The starting design is an antibody Fv set against an acetyltransferase of the GNAT family. Residues are numbered sequentially along each chain.

Target: MTSEGFDWSDAPPSPEAYVALRAAAGLGPRTLEAARRALPAGLCTVTVHHGERLVAMGRVVGDGGCFVQIVDVAVEPACQGDGLGRAVVNRLIDWIETNLPACCHVSLVSSERAEPLYARVGFERCLGMDRYAGAARLSPVLE

Starting design: VH: QVQLQESGPGLVKPSQTLSLTCTVSAYSIDSIDEWNWIRQHPGKGLEWIGYIDDDGYTSYNPSLKSRVTISRDTSKNQFSLKLSSVTAADTAVYYCARLLFTTQTLSWGQGTTLTVSS VL: DIQMTQSPSSLSASVGDRVTITCRASQNIRKRLAWYQQKPGKVPKPLIYSADKLASGVPSRFSGSGSGTDFTLTISSLQPEDVATYFCHQSIGNTDTFGAGTKLELK

Predicted starting complex, target first:
């Protein structure tokens, strides 16, 4: 689980480190203003640092009782191949199982590559639907 | 066709470290699946030892965890088992196996017998 | 961790008999259960995946059922080539486990 030189923390990262990690990991962009709102509002944050550099993270967001979502599972490319992604997810699942009622619904949006990782911890495909808040300006139009 | 082939010394002395390698052909160990070691004692059932996944995450049987290391070498398309401090109780046929994500079933190598003897 | 309790440990039956082998998981594993057949001197091969789906090339006399904690492998009409040891396997959570096996013999 733990590699030499990796420091694990429950503290949210700075907004700047968060935005940089999402970009490095190929996730969709978030503005610093959005990050400043989001990071204090989460239920659980896991961060991994190598030295002072944020190299992996994950978060649980939601109401803490009935509905939560796993978001922001990210590993910097240079640290991929060391099992950090699955380790982060396992730590989030441990927190969820310890801190949330058994009836709490836990969801996520998985990449194709990450699906086996989530299947191991009991996730199954379901019919999901998503959009961005500014969808008219961001979505491709069908046809 | 994906093929898995175990290789190792066949005989190991007590207290030493058992080391086995699985060579995978016709498929990359960087692919989505999980790469397992499983053993079978003479005349007995199957015991899962552990796996390493395509991202390098390892998970081990709790009863063996203190003695087990599974690693991979992607340049050789191989993954390996080390089991330390062996005793006669570790004598078994050792299999490497691929757990296919799509079916969650194991595709097995041919097995290699490893004997721990003075 | 999740324990798999398989029964019976051994079983004798005649050609044509219906054979039933069970596995019980210590925790809900949904349908993440597979059955394997190991003939004497051979490596195991998959029979059933996802609790009830027939693996490629497996005769239709084999079937699986169950969800959650209780699972069954059925051979509808036993054939001589079905002499083997049968194992269940779960792959949910952080660790895998096998049942202890059921040795099936002809009377």
């Amino acid at each position: 689980m733990t590699s030499e030189g990796f420091d694990w923390s429950d503290a949210p990262p700075s907004p700047e480190a968060y935005v940089a990690l999402r970009a490095a990991a190929g996730l969709g962009p978030r503005t610093l203003e959005a990050a400043r709102r989001a990071l204090p509002a989460g239920l659980c944050t896991v961060t991994v640092h190598h030295g002072e550099r944020l190299v992996a993270m994950g978060r649980v967001v939601g109401d803490g009782g009935c509905f939560v979502q796993i978001v922001d599972v990210a590993v910097e490319p240079a640290c991929q191949g060391d099992g950090l992604g699955r380790a982060v997810v396992n730590r989030l699942i441990d927190w969820i199982e310890t801190n949330l009622p058994a009836c709490c619904h836990v969801s996520l949006v998985s990449s194709e590559r990450a699906e086996p990782l989530y299947a191991r911890v009991g996730f199954e495909r379901c019919l999901g639907m998503d959009r961005y808040a500014g969808a008219a300006r961001l979505s491709p139009v069908l046809e | 066709q994906v093929q898995l082939q175990e290789s190792g010394p066949g005989l190991v002395k007590p207290s030493q470290t058992l080391s086995l390698t699985c060579t995978v052909s016709a498929y990359s160990i960087d692919s989505i699946d999980e790469w397992n070691w499983i053993r079978q004692h003479p005349g007995k059932g199957l015991e899962w030892i552990g796996y390493i996944d395509d991202d390098g995450y390892t998970s081990y049987n709790p009863s063996l965890k203190s003695r087990v290391t599974i690693s991979r070498d992607t340049s050789k398309n191989q993954f390996s088992l080390k089991l330390s401090s062996v005793t006669a109780a570790d004598t078994a046929v050792y299999y490497c196996a691929r757990l296919l994500f799509t079916t969650q079933t194991l595709s097995w190598g041919q097995g290699t017998t490893l004997t721990v003897s003075s | 961790d999740i324990q798999m309790t398989q029964s019976p440990s051994s079983l004798s039956a005649s050609v044509g008999d219906r054979v039933t082998i069970t596995c019980r998981a210590s925790q809900n594993i949904r349908k993440r259960l597979a059955w394997y057949q190991q003939k004497p001197g051979k490596v195991p091969k998959p029979l059933i995946y996802s609790a009830d789906k027939l693996a490629s090339g497996v005769p239709s006399r084999f079937s699986g059922s169950g969800s959650g904690t209780d699972f069954t492998l059925t051979i509808s009409s036993l054939q001589p080539e079905d002499v083997a040891t049968y194992f269940c396997h779960q792959s949910i959570g952080n660790t895998d486990t096998f049942g202890a096996g059921t040795k099936l013999e002809l009377k």

All structures and outcomes described here are computed, and none has been tested experimentally.

The Fv sits mainly on two helical stretches of the target, around R86 and R120. Heavy E34 forms salt bridges with both arginines, heavy D53 with R86 and light D96 with R120. CDR-H2 reaches the target's G81–G83 loop, while heavy I32 and F101 rest against its P116.

## Mutant 1: light G93S

The replacement light G93S is expected to reduce affinity. In the incumbent, the best design so far, this CDR-L3 glycine hydrogen-bonds through its backbone to target R120. The mutant cannot be placed reliably, perhaps because the loop needs a conformation most accessible to glycine.

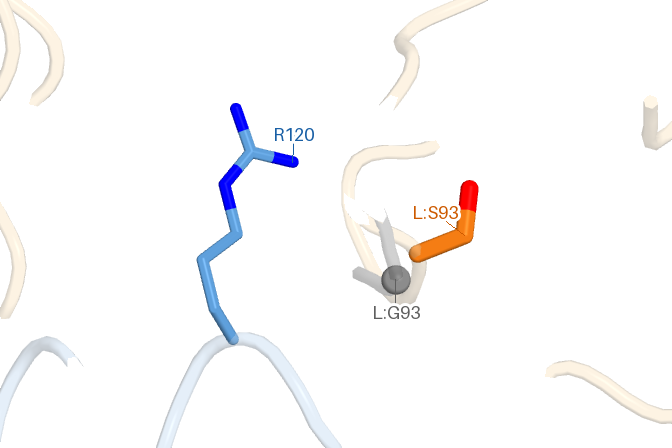
Light G93S beside target R120, with the old side chain in gray, the new in orange and target residues in blue. These views use one predicted model apiece and draw its polar contacts as dashes; the text counts only contacts that most of the models share.

## Mutant 2: heavy D55I

Heavy D55I is also expected to reduce affinity. The CDR-H2 aspartate hydrogen-bonds to the backbone of target G81, and its own backbone pairs with D82 and G83. Isoleucine leaves the binding mode uncertain; a branched, nonpolar side chain probably suits this polar loop poorly.

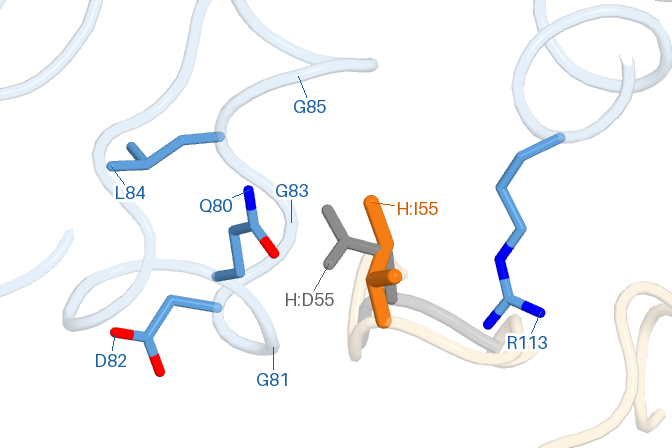
Heavy D55I, laid onto the earlier design's pose, near target Q80–G85 and R113.

## Mutant 3: light G93P

Lower affinity is expected for light G93P, and no dependable complex emerges. Proline restricts the backbone and lacks an amide hydrogen, either of which could disturb glycine's bonding to target R120. Together with serine, it suggests little tolerance for a side chain here.

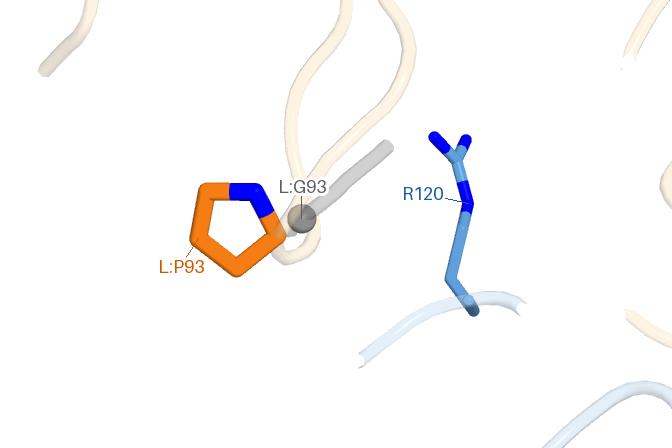
Light G93P beside target R120.

## Mutant 4: heavy D54E

Though conservative, heavy D54E is expected to reduce affinity. The CDR-H2 aspartate forms a salt bridge with target R113. Glutamate keeps the charge and adds a methylene, yet its complex is poorly defined, so negative charge alone appears insufficient.

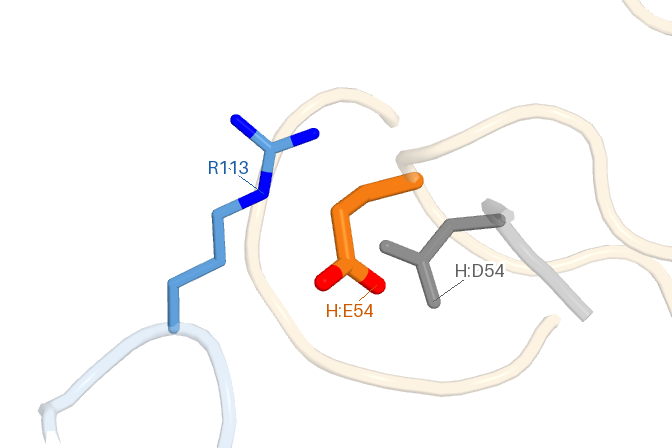
Heavy D54E beside target R113.

## Mutant 5: light T95S

Light T95S is expected to leave affinity about the same. This CDR-L3 threonine only grazes target R120, and serine makes no persistent contact, so the methyl group seems dispensable. The incumbent keeps threonine.

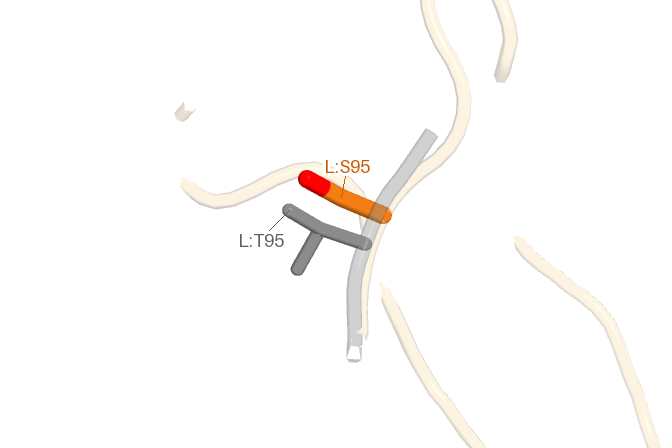
Light T95S, with no target residue near enough to draw.

## Mutant 6: heavy Y57N

A reduction in affinity is expected from heavy Y57N. The CDR-H2 tyrosine lies across target G83, R86 and A87 and hydrogen-bonds to N90. Asparagine, whose placement is unresolved, is probably too short to cover that surface and reach N90.

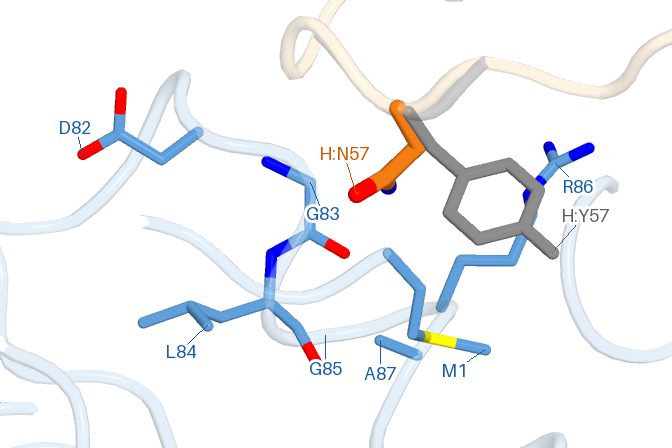
Heavy Y57N, laid onto the earlier design's pose, near target G83, R86 and A87.

## Mutant 7: heavy Y51D

Heavy Y51D is expected to reduce affinity. This CDR-H2 tyrosine hydrogen-bonds to target R86 and packs against R120. An acid might seem a natural partner for arginines, but the mutant has no trustworthy pose, suggesting that the ring's reach and surface matter more than added charge.

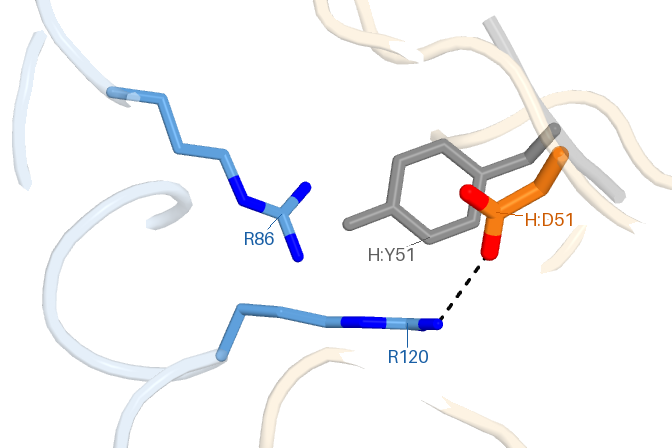
Heavy Y51D with target R86 and R120.

## Mutant 8: heavy D55N

Affinity is expected to fall with heavy D55N. Asparagine resembles aspartate in shape and could in principle hydrogen-bond to target G81, yet the docking becomes uncertain. With isoleucine also disfavored, the carboxylate itself may matter, possibly because target R113 is nearby.

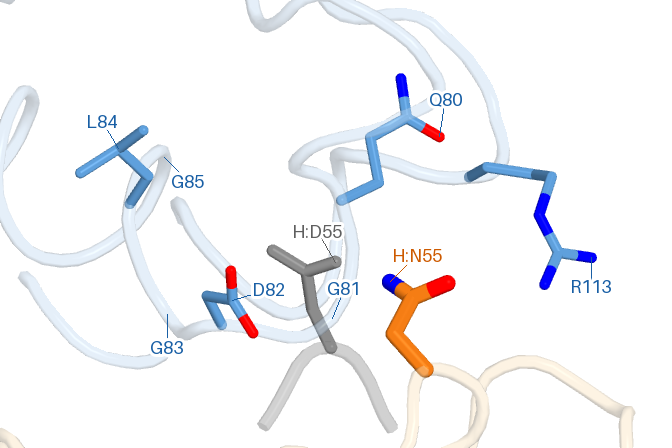
Heavy D55N near target Q80–G85 and R113.

## Mutant 9: heavy Y57R

Heavy Y57R is expected to reduce affinity, and its orientation on the target is unclear. Arginine has the length that asparagine lacks, but brings positive charge near target R86. Neither supplies an aromatic ring to lie over G83, R86 and A87, a plausible shared cause.

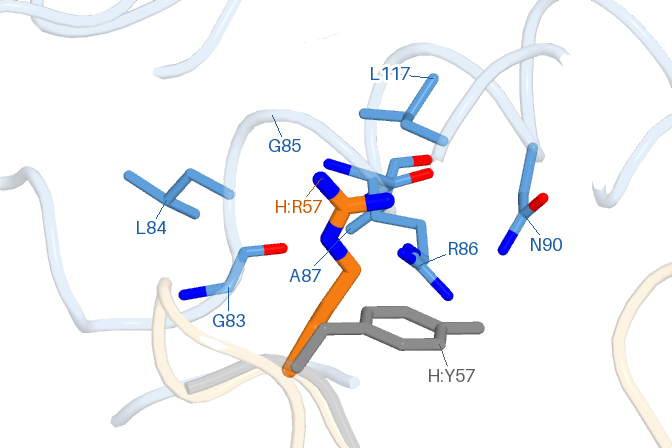
Heavy Y57R, laid onto the earlier design's pose, near target G83, R86, A87 and N90.

## Mutant 10: heavy D54Y

The replacement heavy D54Y is expected to enhance affinity. In place of the salt bridge with target R113, tyrosine hydrogen-bonds to that residue's backbone and packs against R113 and P116. Elsewhere, light R32 gains a hydrogen bond to the backbone of target F123. Read alongside D54E, this suggests that the site rewards aromatic packing over charge. The mutant becomes the incumbent.

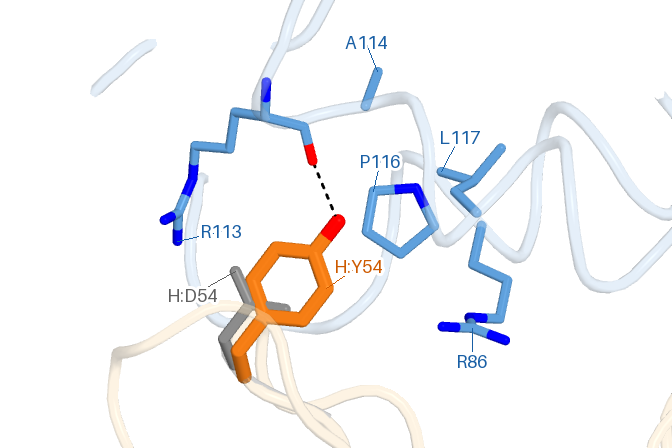
Heavy D54Y among target R113, A114, P116 and L117.

## Mutant 11: heavy E34D

Little change in affinity is expected from heavy E34D. The shorter CDR-H1 acid still forms salt bridges with target R86 and R120, although glutamate's packing against R120 is lost. Charge seems more important than length here, and the incumbent retains glutamate.

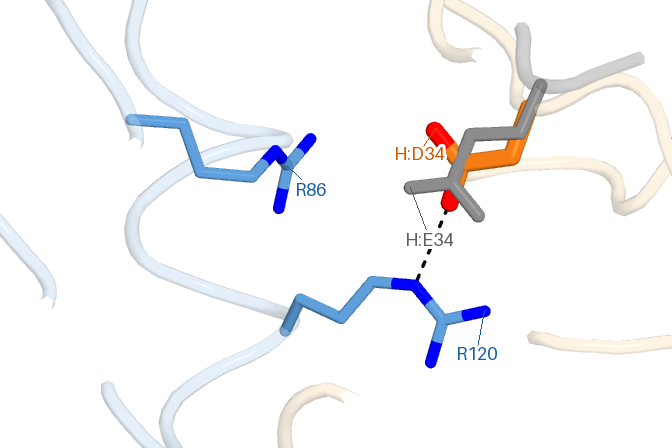
Heavy E34D with target R86 and R120.

## Mutant 12: heavy D55F

Heavy D55F is expected to reduce affinity sharply, and no convincing pose is found. Phenylalanine cannot reproduce aspartate's side-chain hydrogen bond to target G81 and may crowd the loop. Like isoleucine and asparagine, it removes the carboxylate, the likeliest common explanation.

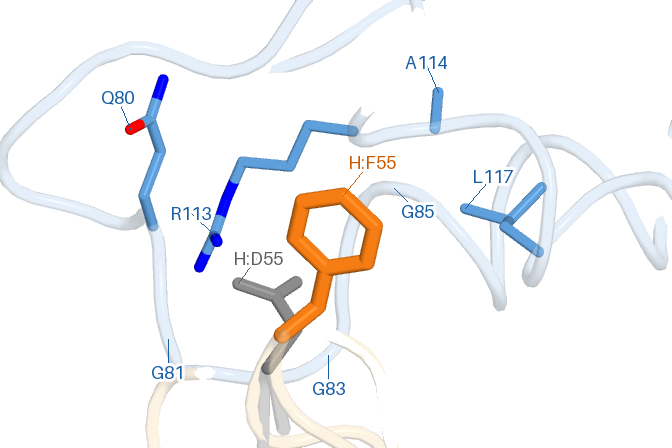
Heavy D55F near target G81, G83, G85 and R113.

## Mutant 13: light R32L

Light R32L is expected to enhance affinity. The CDR-L1 arginine packs on target A119 and hydrogen-bonds to the backbones of A119 and F123, whereas leucine simply rests against G122. Light R30 gains a salt bridge with target E97, but heavy D53 loses its packing on R86, and heavy D55 its hydrogen bonds to G81 and D82. These contacts do not readily explain the improvement, though less positive charge near an arginine-rich surface may help. Leucine joins heavy Y54 in the incumbent.

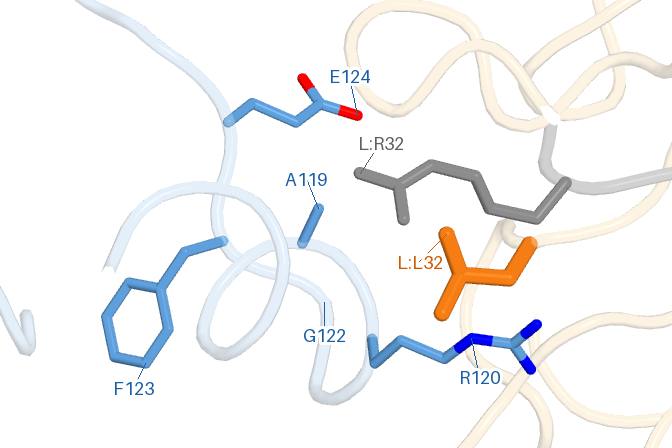
Light R32L beside target A119, G122 and F123.

## Mutant 14: heavy I32K

Heavy I32K is expected to enhance affinity greatly. The CDR-H1 isoleucine packs on target P116; lysine does so too and extends to E112. Its charge may complement that glutamate, although only packing is modelled. Elsewhere, heavy E34 gains packing on target R120, heavy D53 on R86 and heavy Y54 on L117, while light R30 loses its salt bridge with E97 and light L32 leaves G122. The benefit may therefore partly reflect a resettling of the interface. This replacement is carried forward.

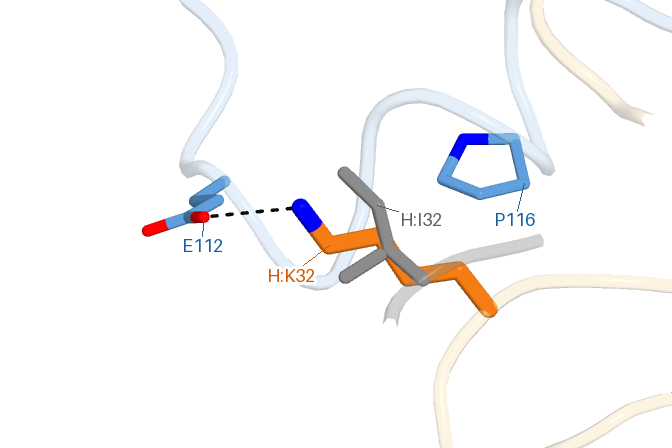
Heavy I32K beside target E112 and P116.

## The resulting design

The best design combines heavy I32K, heavy D54Y and light R32L. Its predicted affinity is far above that of the starting design, and its interface is modelled with confidence.

Final design: VH: QVQLQESGPGLVKPSQTLSLTCTVSAYSIDSKDEWNWIRQHPGKGLEWIGYIDYDGYTSYNPSLKSRVTISRDTSKNQFSLKLSSVTAADTAVYYCARLLFTTQTLSWGQGTTLTVSS VL: DIQMTQSPSSLSASVGDRVTITCRASQNIRKLLAWYQQKPGKVPKPLIYSADKLASGVPSRFSGSGSGTDFTLTISSLQPEDVATYFCHQSIGNTDTFGAGTKLELK

In this complex, heavy D55 again bonds to target G81 and D82 and also forms a salt bridge with R113. Heavy R72, a framework residue, hydrogen-bonds to the backbone of target G81, and light N94 to target N90.

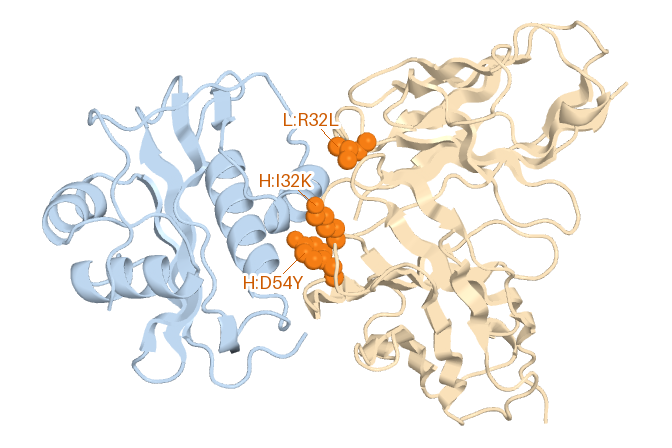
The whole final complex, with the target in pale blue, the binder in pale orange and side chains that differ from the start as orange spheres.

## What the predictions favor

Target R86 and R120 anchor the modelled interface, met by acids at heavy 34 (glutamate or aspartate), heavy 53 and light 96, although the latter two are not varied here. The predictions favor tyrosine at heavy 51 against R120, at heavy 57 across G83, R86 and A87, and at heavy 54 against R113, P116 and L117. They also favor aspartate at heavy 55 for the G81–G83 loop, glycine at light 93 beside R120, and lysine at heavy 32 to span E112 and P116. At the periphery, leucine is preferred to arginine at light 32, and light 95 accepts threonine or serine.

The changes to avoid, by these predictions, are removing the carboxylate at heavy 55, adding a side chain at light 93, using glutamate at heavy 54, and exchanging the rings at heavy 51 or 57 for charged or small polar groups.